Student: Which surface of the target does this antibody Fv cover?

Tutor: It covers a patch of helices and glycine-rich loops, plus a little strand, on methylated-DNA--protein-cysteine methyltransferase from an Actinomycetes bacterium. All structures and binding effects here come from prediction, not laboratory measurement.

Student: Here is the target: MAKALIDTPIGALTVIANDVGVCRVWFGDLNENATGTAVADAHLETALTQLREYFDGERTSFDVTIDRSGRAGFRGEVLDALETVSFGQTTTYGDLAARAGRPKAARAVGSAMATNPIAIIVPCHRVLPTGGGVGQFGGGVPAKEWLLRREGSLD

And the starting antibody: VH: EVQLVESGGGLVQPGGSLRLSCAASGFTFSSLGIHWVRQAPGKGLEWIGEIYPSGGLSNVHEKFKDRFTISVDKAKNSAYLQMNSLRAEDTAVYYCTRQESLGIFFQWLDVWGQGTLVTVSS VL: DIQLTQSPSSLSASVGDRVTITCRASESLEEVSPFILQWYQQKPGKAPKLLIYAADELESGVPSRFSGSGSGTDFTLTISSLQPEDFATYYCQQNYNRWTFGQGTKLEIK

Folding the sequences together gives this model.
């Protein structure tokens, strides 16, 4: 695996890639040892470049290879559907459940999204509650608000 | 042993200022939130705000936003609550507490300090 | 802010009793899954202690006589067989939108 730490307006992010692709983007310094390969290093470098462009305001979509090998069953369908929520758009848990083929399964959607290992690139910050506010976020509410403002979805 | 210890409470006059400290031991501040919660005498718990040490971003409830600020010093493994323009209704025990989480939805306050008493009285 | 209203505000019970405390949210929490409602126990002069997270998940080290249930606007904490150490004040808490606590339920020995 290859690992890097990137400084952003929402704090440090740890980015991890394996030979398949990016397998983790998470908040803070994940103190993990990493022994890179040429392939994993290439995936990591692509992701770092695009994340910097995103935070600098120059990129609105990601063209990175991500590791989807852990996506099975309904959890996999939810995370795949989440990838379809574009920059500047938001959705709800119910709408995402419908996109994933089970429109009455909003609770199962929430559980599936709780396990998203690749924040931002797989855009869990774009899923909001219907009752107002931005809801919760693994990187904290201020980080979620920053991302949504960056994307024009929150004033 | 995982612990949070608040300090800096005491007696202060209305209009005064006070800085509370929250020192962590047994764990290092990271991406998880640190929260401040207060409890006035004989009353319930009231959330003040949160800070995420990794980015230093904070979120203080609108009720307190103009008078209270939350900060962190990662090198000292400590968080702070700066309280200005204090009023009698700010008299309370002030707790710091650690947010634990599982992913983006499951979040709870698992470690609490013992609290520090702030009394605002003329 | 979402207001949480607990019932009853206080109650007296005997060791061995089954006790139920309710928490009602001013807005439905059901849109967000998993549910973002917690229960805390607080003894006099002590800090709160987490009992239940996500409405029905028992925190590690908490006795199995404690259980949580509910969804939407209505949530329940149950103690199946009250023990002497359970006399305390209990708070529900939501973090669906910011962090708010119920007003508390004081459980006293009869």
């Amino acid at each position: 695996m290859a690992k890097a730490l990137i400084d952003t307006p929402i704090g440090a992010l740890t980015v991890i890639a394996n030979d398949v692709g990016v397998c983790r983007v998470w908040f803070g310094d994940l103190n993990e040892n990493a022994t890179g390969t040429a392939v994993a290093d290439a995936h990591l470098e692509t992701a770092l470049t695009q994340l910097r462009e995103y935070f600098d305001g120059e990129r609105t979509s990601f063209d990175v290879t991500i590791d989807r090998s852990g996506r099975a069953g309904f959890r996999g369908e939810v995370l795949d559907a989440l990838e379809t929520v574009s920059f500047g758009q938001t959705t709800t848990y119910g709408d995402l459940a419908a996109r994933a083929g089970r429109p009455k399964a909003a609770r199962a959607v929430g559980s599936a999204m709780a396990t998203n290992p690749i924040a931002i690139i797989v855009p869990c910050h774009r899923v909001l509650p219907t009752g107002g506010g931005v809801g919760q976020f693994g990187g904290g509410v201020p980080a979620k608000e920053w991302l949504l403002r960056r994307e024009g979805s929150l004033d | 042993e995982v612990q949070l210890v608040e300090s800096g409470g005491g007696l202060v006059q209305p209009g005064g200022s006070l800085r509370l400290s929250c020192a962590a031991s047994g764990f290092t501040f990271s991406s998880l939130g640190i929260h401040w919660v207060r409890q006035a005498p004989g009353k319930g718990l009231e959330w003040i705000g949160e800070i995420y040490p990794s980015g230093g971003l904070s979120n203080v409830h609108e009720k307190f936003k103009d008078r209270f600020t939350i900060s962190v010093d990662k090198a000292k493994n400590s968080a702070y609550l700066q309280m200005n323009s204090l009023r009698a209704e700010d008299t309370a025990v002030y707790y710091c507490t650690r947010q634990e989480s599982l992913g983006i939805f499951f979040q709870w306050l698992d470690v609490w300090g013992q609290g520090t008493l702030v009394t605002v009285s003329s | 802010d979402i207001q949480l209203t607990q019932s009853p505000s206080s109650l007296s019970a005997s060791v061995g009793d089954r006790v139920t405390i309710t928490c009602r949210a001013s807005e439905s929490l059901e849109e967000v899954s998993p549910f973002i409602l917690q229960w805390y126990q607080q003894k006099p002069g002590k800090a709160p202690k987490l009992l239940i997270y996500a409405a029905d998940e028992l925190e590690s080290g908490v006795p199995s006589r404690f259980s949580g249930s509910g969804s939407g606007t209505d949530f329940t904490l149950t103690i199946s067989s009250l023990q002497p150490e359970d006399f305390a004040t209990y708070y529900c808490q939501q973090n669906y939108n910011r962090w708010t606590f119920g007003q508390g339920t004081k459980l006293e020995i009869k």

Tutor: Numbering runs sequentially along each chain. Antibody residues are marked heavy or light, and unmarked residues are the target's. Each variant is compared with the parent, the best design so far.

Student: Light Y96, in CDR-L3, rests against P129. What does Y96P do?

Tutor: It scores far below the parent, with no reliable bound structure. Proline restricts the backbone and lacks an amide hydrogen, so it may distort the loop.

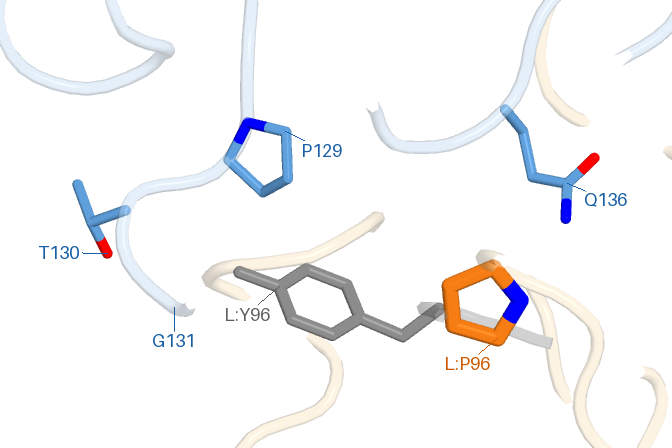
Light Y96P is shown near target P129, T130 and Q136, with the old side chain gray, the new one orange and the target blue. In every panel, a dashed line is a polar contact in that particular model; the discussion ignores those that don't recur across predictions.

Student: What about heavy S31T, heavy L57F and light S33H together? Heavy S31 hydrogen-bonds to the F27 backbone, heavy L57 contacts I10 and P142, and light S33 grazes Y93.

Tutor: The predicted effect is strongly negative, and the placement becomes uncertain. Each replacement is bulkier, so crowding is possible, but no single culprit emerges.

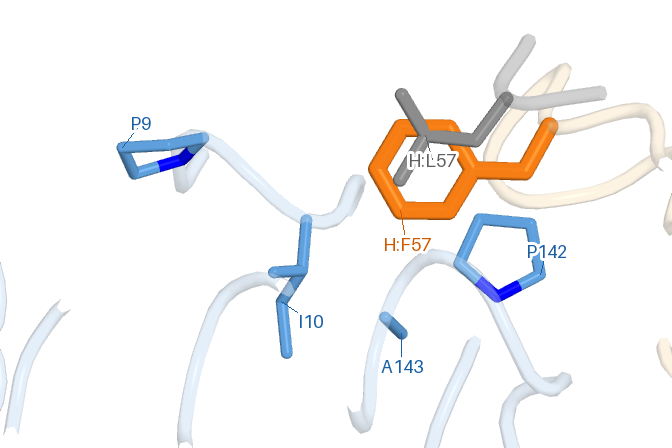
Heavy L57F is shown with target I10 and P142.

Student: Heavy F105, in CDR-H3, lies against Y93, G110 and M113. How does F105N fare?

Tutor: It outperforms in silico and is carried forward. Asparagine only brushes those residues, and heavy I104 and Q107 lose packing on M113 and Q136, respectively. The contacts don't explain the gain.

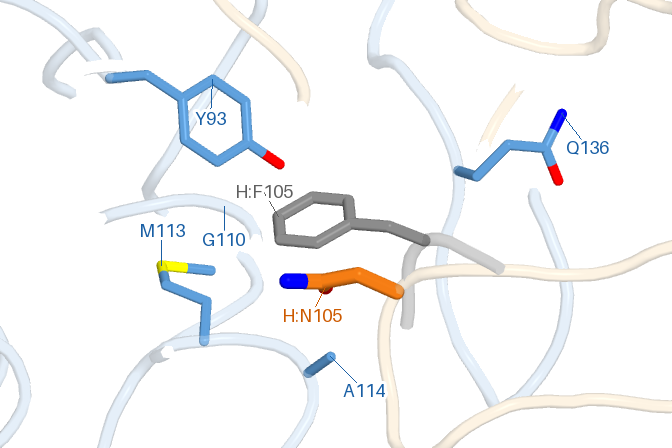
Heavy F105N is shown with target Y93, G110 and M113.

Student: And heavy Y52S with light S33T and light R98Y? Heavy Y52 covers G140 and P142, while the other two have no steady contact.

Tutor: That variant falls far behind in the prediction. Serine keeps P142 but loses G140, and heavy S31 leaves F27. Light T33 reaches Y93, and light Y98 finds no partner. Losing a flat ring over the glycine loop may hurt, though that substitution isn't isolated.

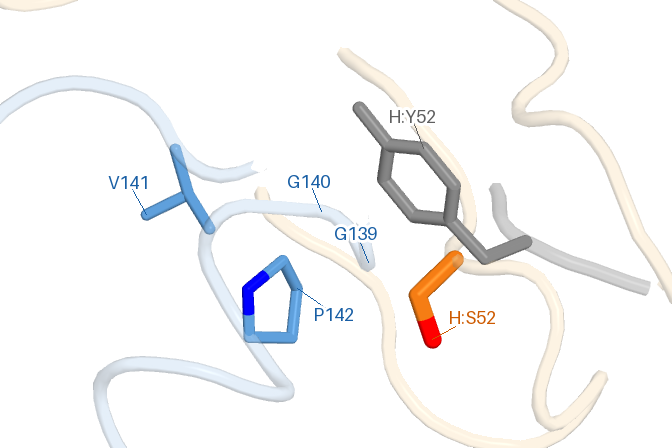
Heavy Y52S is shown with target G140 and P142.

Student: Heavy S54, in CDR-H2, hydrogen-bonds to the A12 backbone. What about S54N?

Tutor: It is predicted to be helpful and joins the parent. Asparagine keeps that bond and adds packing on G11 and A12, which probably outweighs heavy S31 losing its bond to F27.

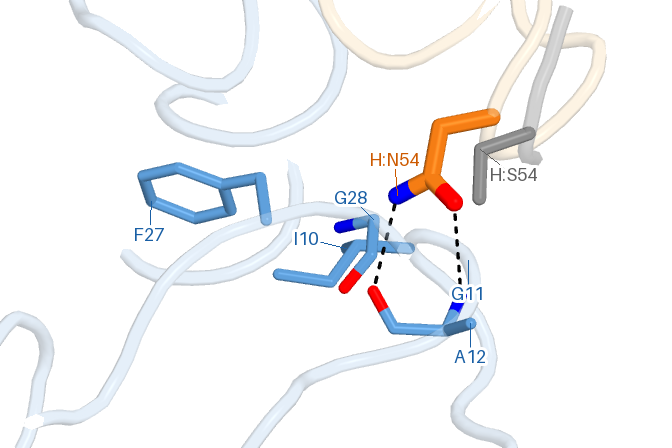
Heavy S54N is shown with target G11 and A12.

Student: Suppose we combine heavy G55S, light A55E and light Y96N. Heavy G55 skims I10 and G11, light A55 has no steady partner, and light Y96 now contacts P129 and bonds to the T130 backbone.

Tutor: The combination comes out ahead in the prediction, and all three stay. Heavy S55 meets I10, and light E55 forms a salt bridge with R107. Light N96 keeps P129 but drops the T130 bond, while the light E31 and V32 backbones take up bonds to T130. Some packing on Q136 is lost. Charge pairing plausibly helps, but the credit is shared.

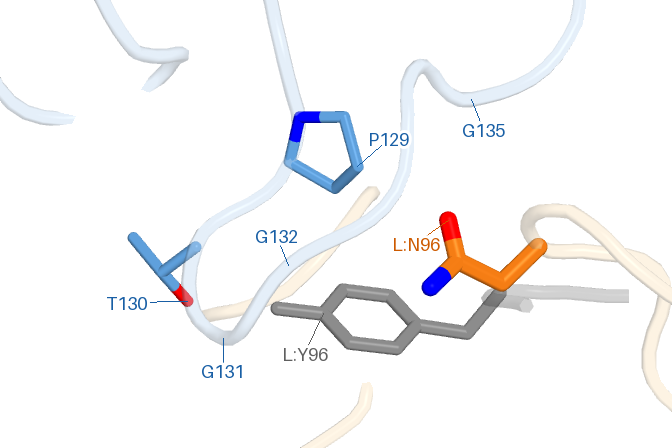
Light Y96N is shown with target P129 and T130.

Student: Light F35, in CDR-L1, leans on R107. What happens with F35L?

Tutor: It scores level with the parent and isn't kept. Leucine also packs against R107, so the ring seems dispensable.

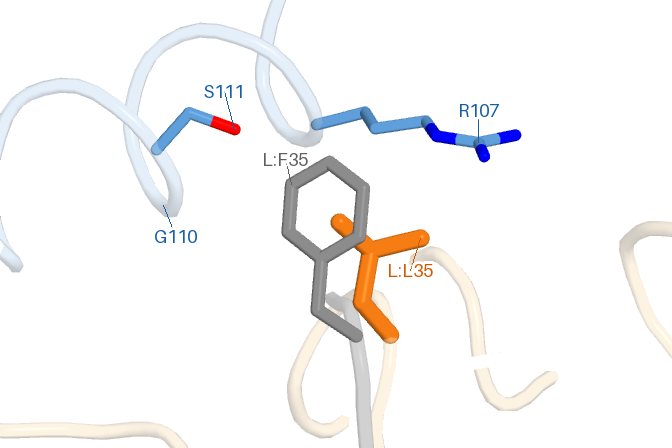
Light F35L is shown with target R107.

Student: Heavy G103 lightly touches W26, A114 and G138. How about G103K?

Tutor: It is predicted to be harmless, with no gain, so glycine stays. Lysine makes the same faint contacts, suggesting there is room but little for it to grip.

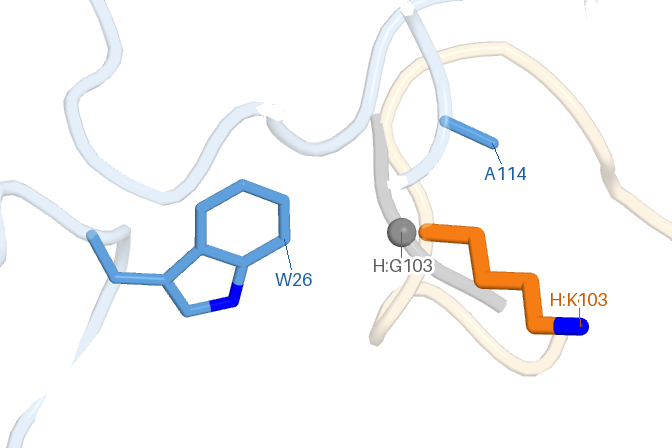
Heavy G103K is shown with target W26 and A114.

Student: Light E27 just reaches G131. And E27T?

Tutor: The predicted effect is neutral, and the parent stands. Threonine has no steady contact, as fits a peripheral position.

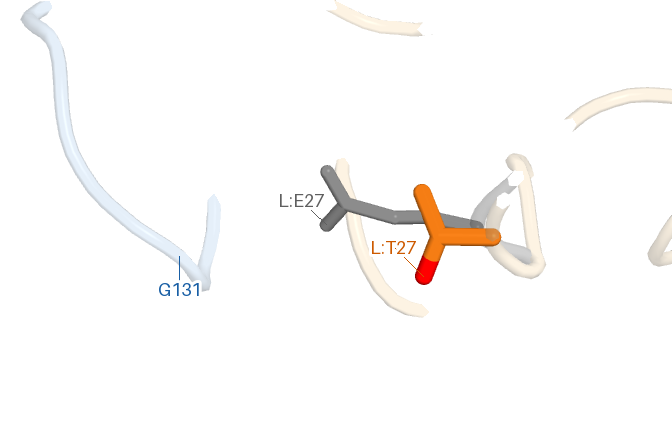
Light E27T is shown with target G131.

Student: Light N96 sits against P129. What does N96S do?

Tutor: It ties in silico and is set aside. Serine only grazes P129, G135 and Q136, so close packing here appears optional.

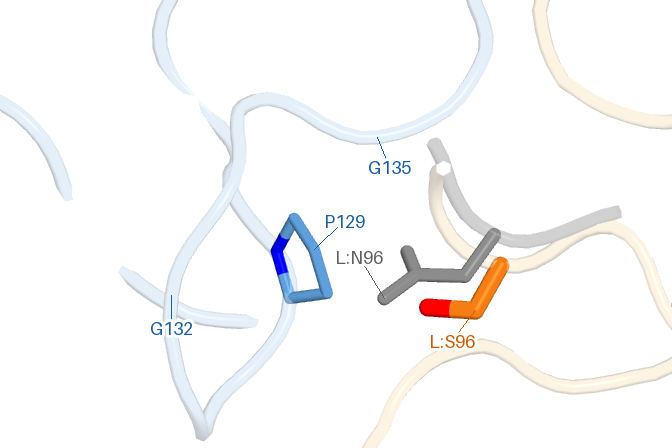
Light N96S is shown with target P129 and G135.

Student: Heavy N54 contacts G11 and bonds to the A12 backbone. What about N54M?

Tutor: It is predicted to be very harmful, so asparagine stays. Methionine hardly reaches G11, and the A12 bond disappears. Serine and asparagine both make that bond, so this exposed backbone probably needs a short polar partner.

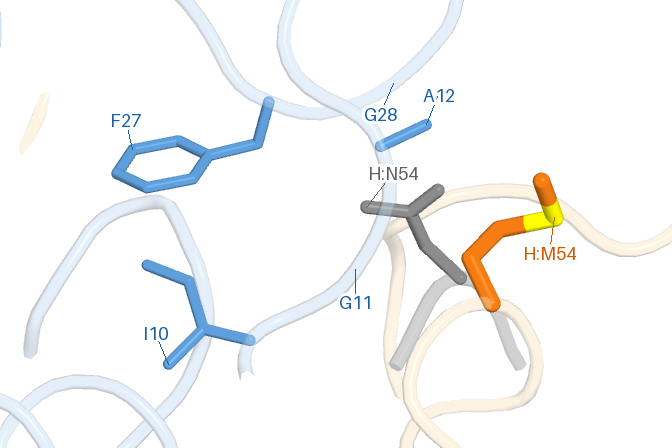
Heavy N54M is shown with target G11 and A12.

Student: Take heavy L102I, heavy F106N and light P34R. Heavy L102 brushes A114, heavy F106 covers G110, S111 and A114, and light P34 contacts Y93 and R107.

Tutor: This variant underperforms in silico. Heavy I102 has no steady contact, heavy N106 only skims A114, and light R34 brings positive charge near R107. The CDR-L1 bonds to T130 also vanish. Repulsion and lost helix packing could each contribute.

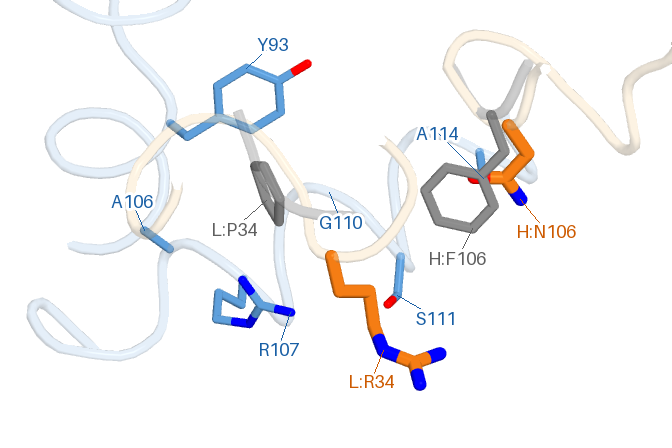
Light P34R and heavy F106N are shown with target Y93, R107, S111 and A114.

Student: What of heavy I104M, N105F and Q107I? Heavy I104 nestles among W26, M113, C124 and F137, heavy N105 bonds to the G110 and A114 backbones, and heavy Q107 contacts Q136.

Tutor: They come out even in the prediction and aren't adopted. Methionine keeps most of the pocket, and isoleucine keeps Q136. Phenylalanine swaps the hydrogen bonds for packing on M113, A114, Q136 and F137. Gains and losses may cancel.

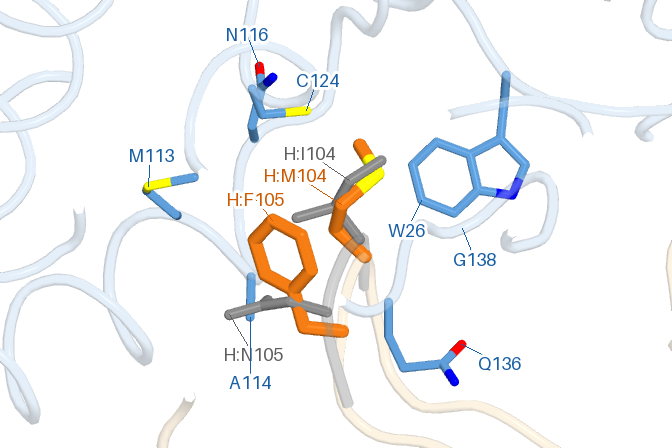
Heavy I104M and N105F are shown with target W26, M113, A114 and C124.

Student: How about heavy Y52S with light E30L and light N95Y? Heavy Y52 covers G140 and P142, light E30 touches R107, and light N95 bonds through its backbone to Q136.

Tutor: It scores far below the parent and yields no dependable complex. Heavy Y52S is again a suspect, but removing an acid near R107 or enlarging light 95 could also be responsible.

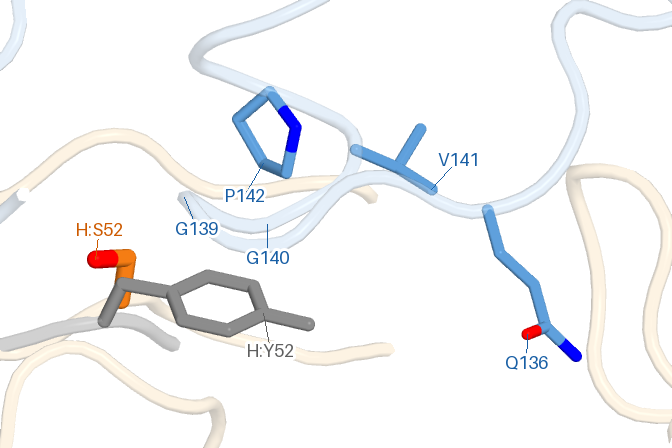
Heavy Y52S is shown with target G140 and P142.

Student: And heavy L102G, heavy I104M and light L29I? Heavy L102 brushes A114, heavy I104 occupies its pocket and shares a backbone bond with G138, and light L29 has no steady contact.

Tutor: The predicted effect is positive, making this the new parent. Heavy M104 packs against M113, A114 and C124 without the G138 bond, while the other two remain marginal or out of contact. Heavy N105 trades its bonds to the helix backbone for one to Y93. Glycine may let the loop settle differently, though no substitution can claim the gain alone.

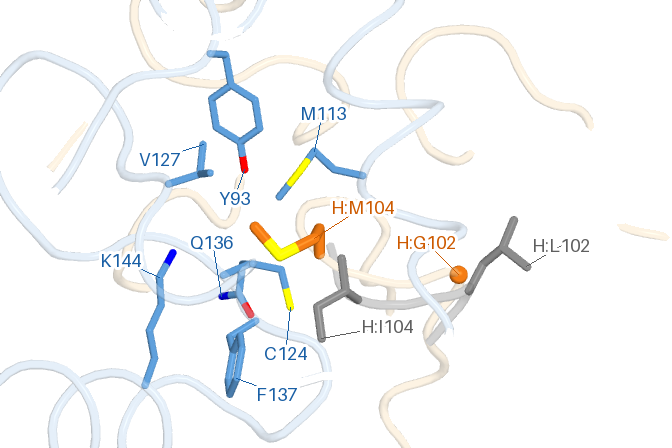
Heavy I104M and L102G are shown with target Y93, M113 and C124.

Student: What about light E30D, F35L and N96Y? Light E30 now forms a salt bridge with R107, light F35 contacts R107 and G110, and light N96 skims P129 and its neighbors.

Tutor: The variant scores about the same, so the parent stays. Aspartate and leucine scarcely reach R107, while tyrosine packs on P129 and hydrogen-bonds to T130. One site's gain may offset the other's loss.

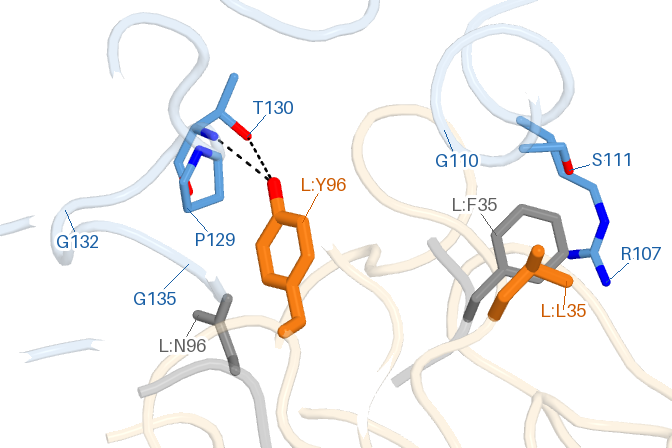
Light N96Y and F35L are shown with target R107, P129 and T130.

Student: Which design is best overall?

Tutor: The one carrying heavy S54N, G55S, L102G, I104M and F105N, with light L29I, A55E and Y96N. It scores far above the start, with a confidently predicted interface.

Its sequences are: VH: EVQLVESGGGLVQPGGSLRLSCAASGFTFSSLGIHWVRQAPGKGLEWIGEIYPNSGLSNVHEKFKDRFTISVDKAKNSAYLQMNSLRAEDTAVYYCTRQESGGMNFQWLDVWGQGTLVTVSS VL: DIQLTQSPSSLSASVGDRVTITCRASESIEEVSPFILQWYQQKPGKAPKLLIYAEDELESGVPSRFSGSGSGTDFTLTISSLQPEDFATYYCQQNNNRWTFGQGTKLEIK

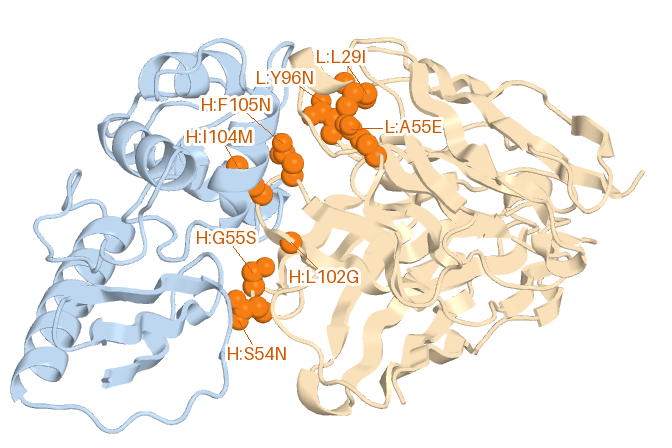
The whole final complex is shown, with the target pale blue, the binder pale orange and the changed side chains as orange spheres.

Student: So what does this target want from a binder?

Tutor: The predictions favor a short polar side chain at heavy 54, preferably asparagine, bonding to the A12 backbone. They favor asparagine at heavy 105 near Y93, although phenylalanine is tolerated alongside other changes.

With less direct evidence, they favor a hydrophobic heavy 104 against M113 and C124, aromatic rings at heavy 52 over G140 and P142 and at heavy 106 over S111 and A114, and glutamates at light 30 and 55 beside R107. The light loops also hold T130 through Q136, largely by hydrogen bonds involving backbone.

They argue against proline at light 96 and methionine at heavy 54, and more tentatively against shrinking those rings or placing positive charge near R107.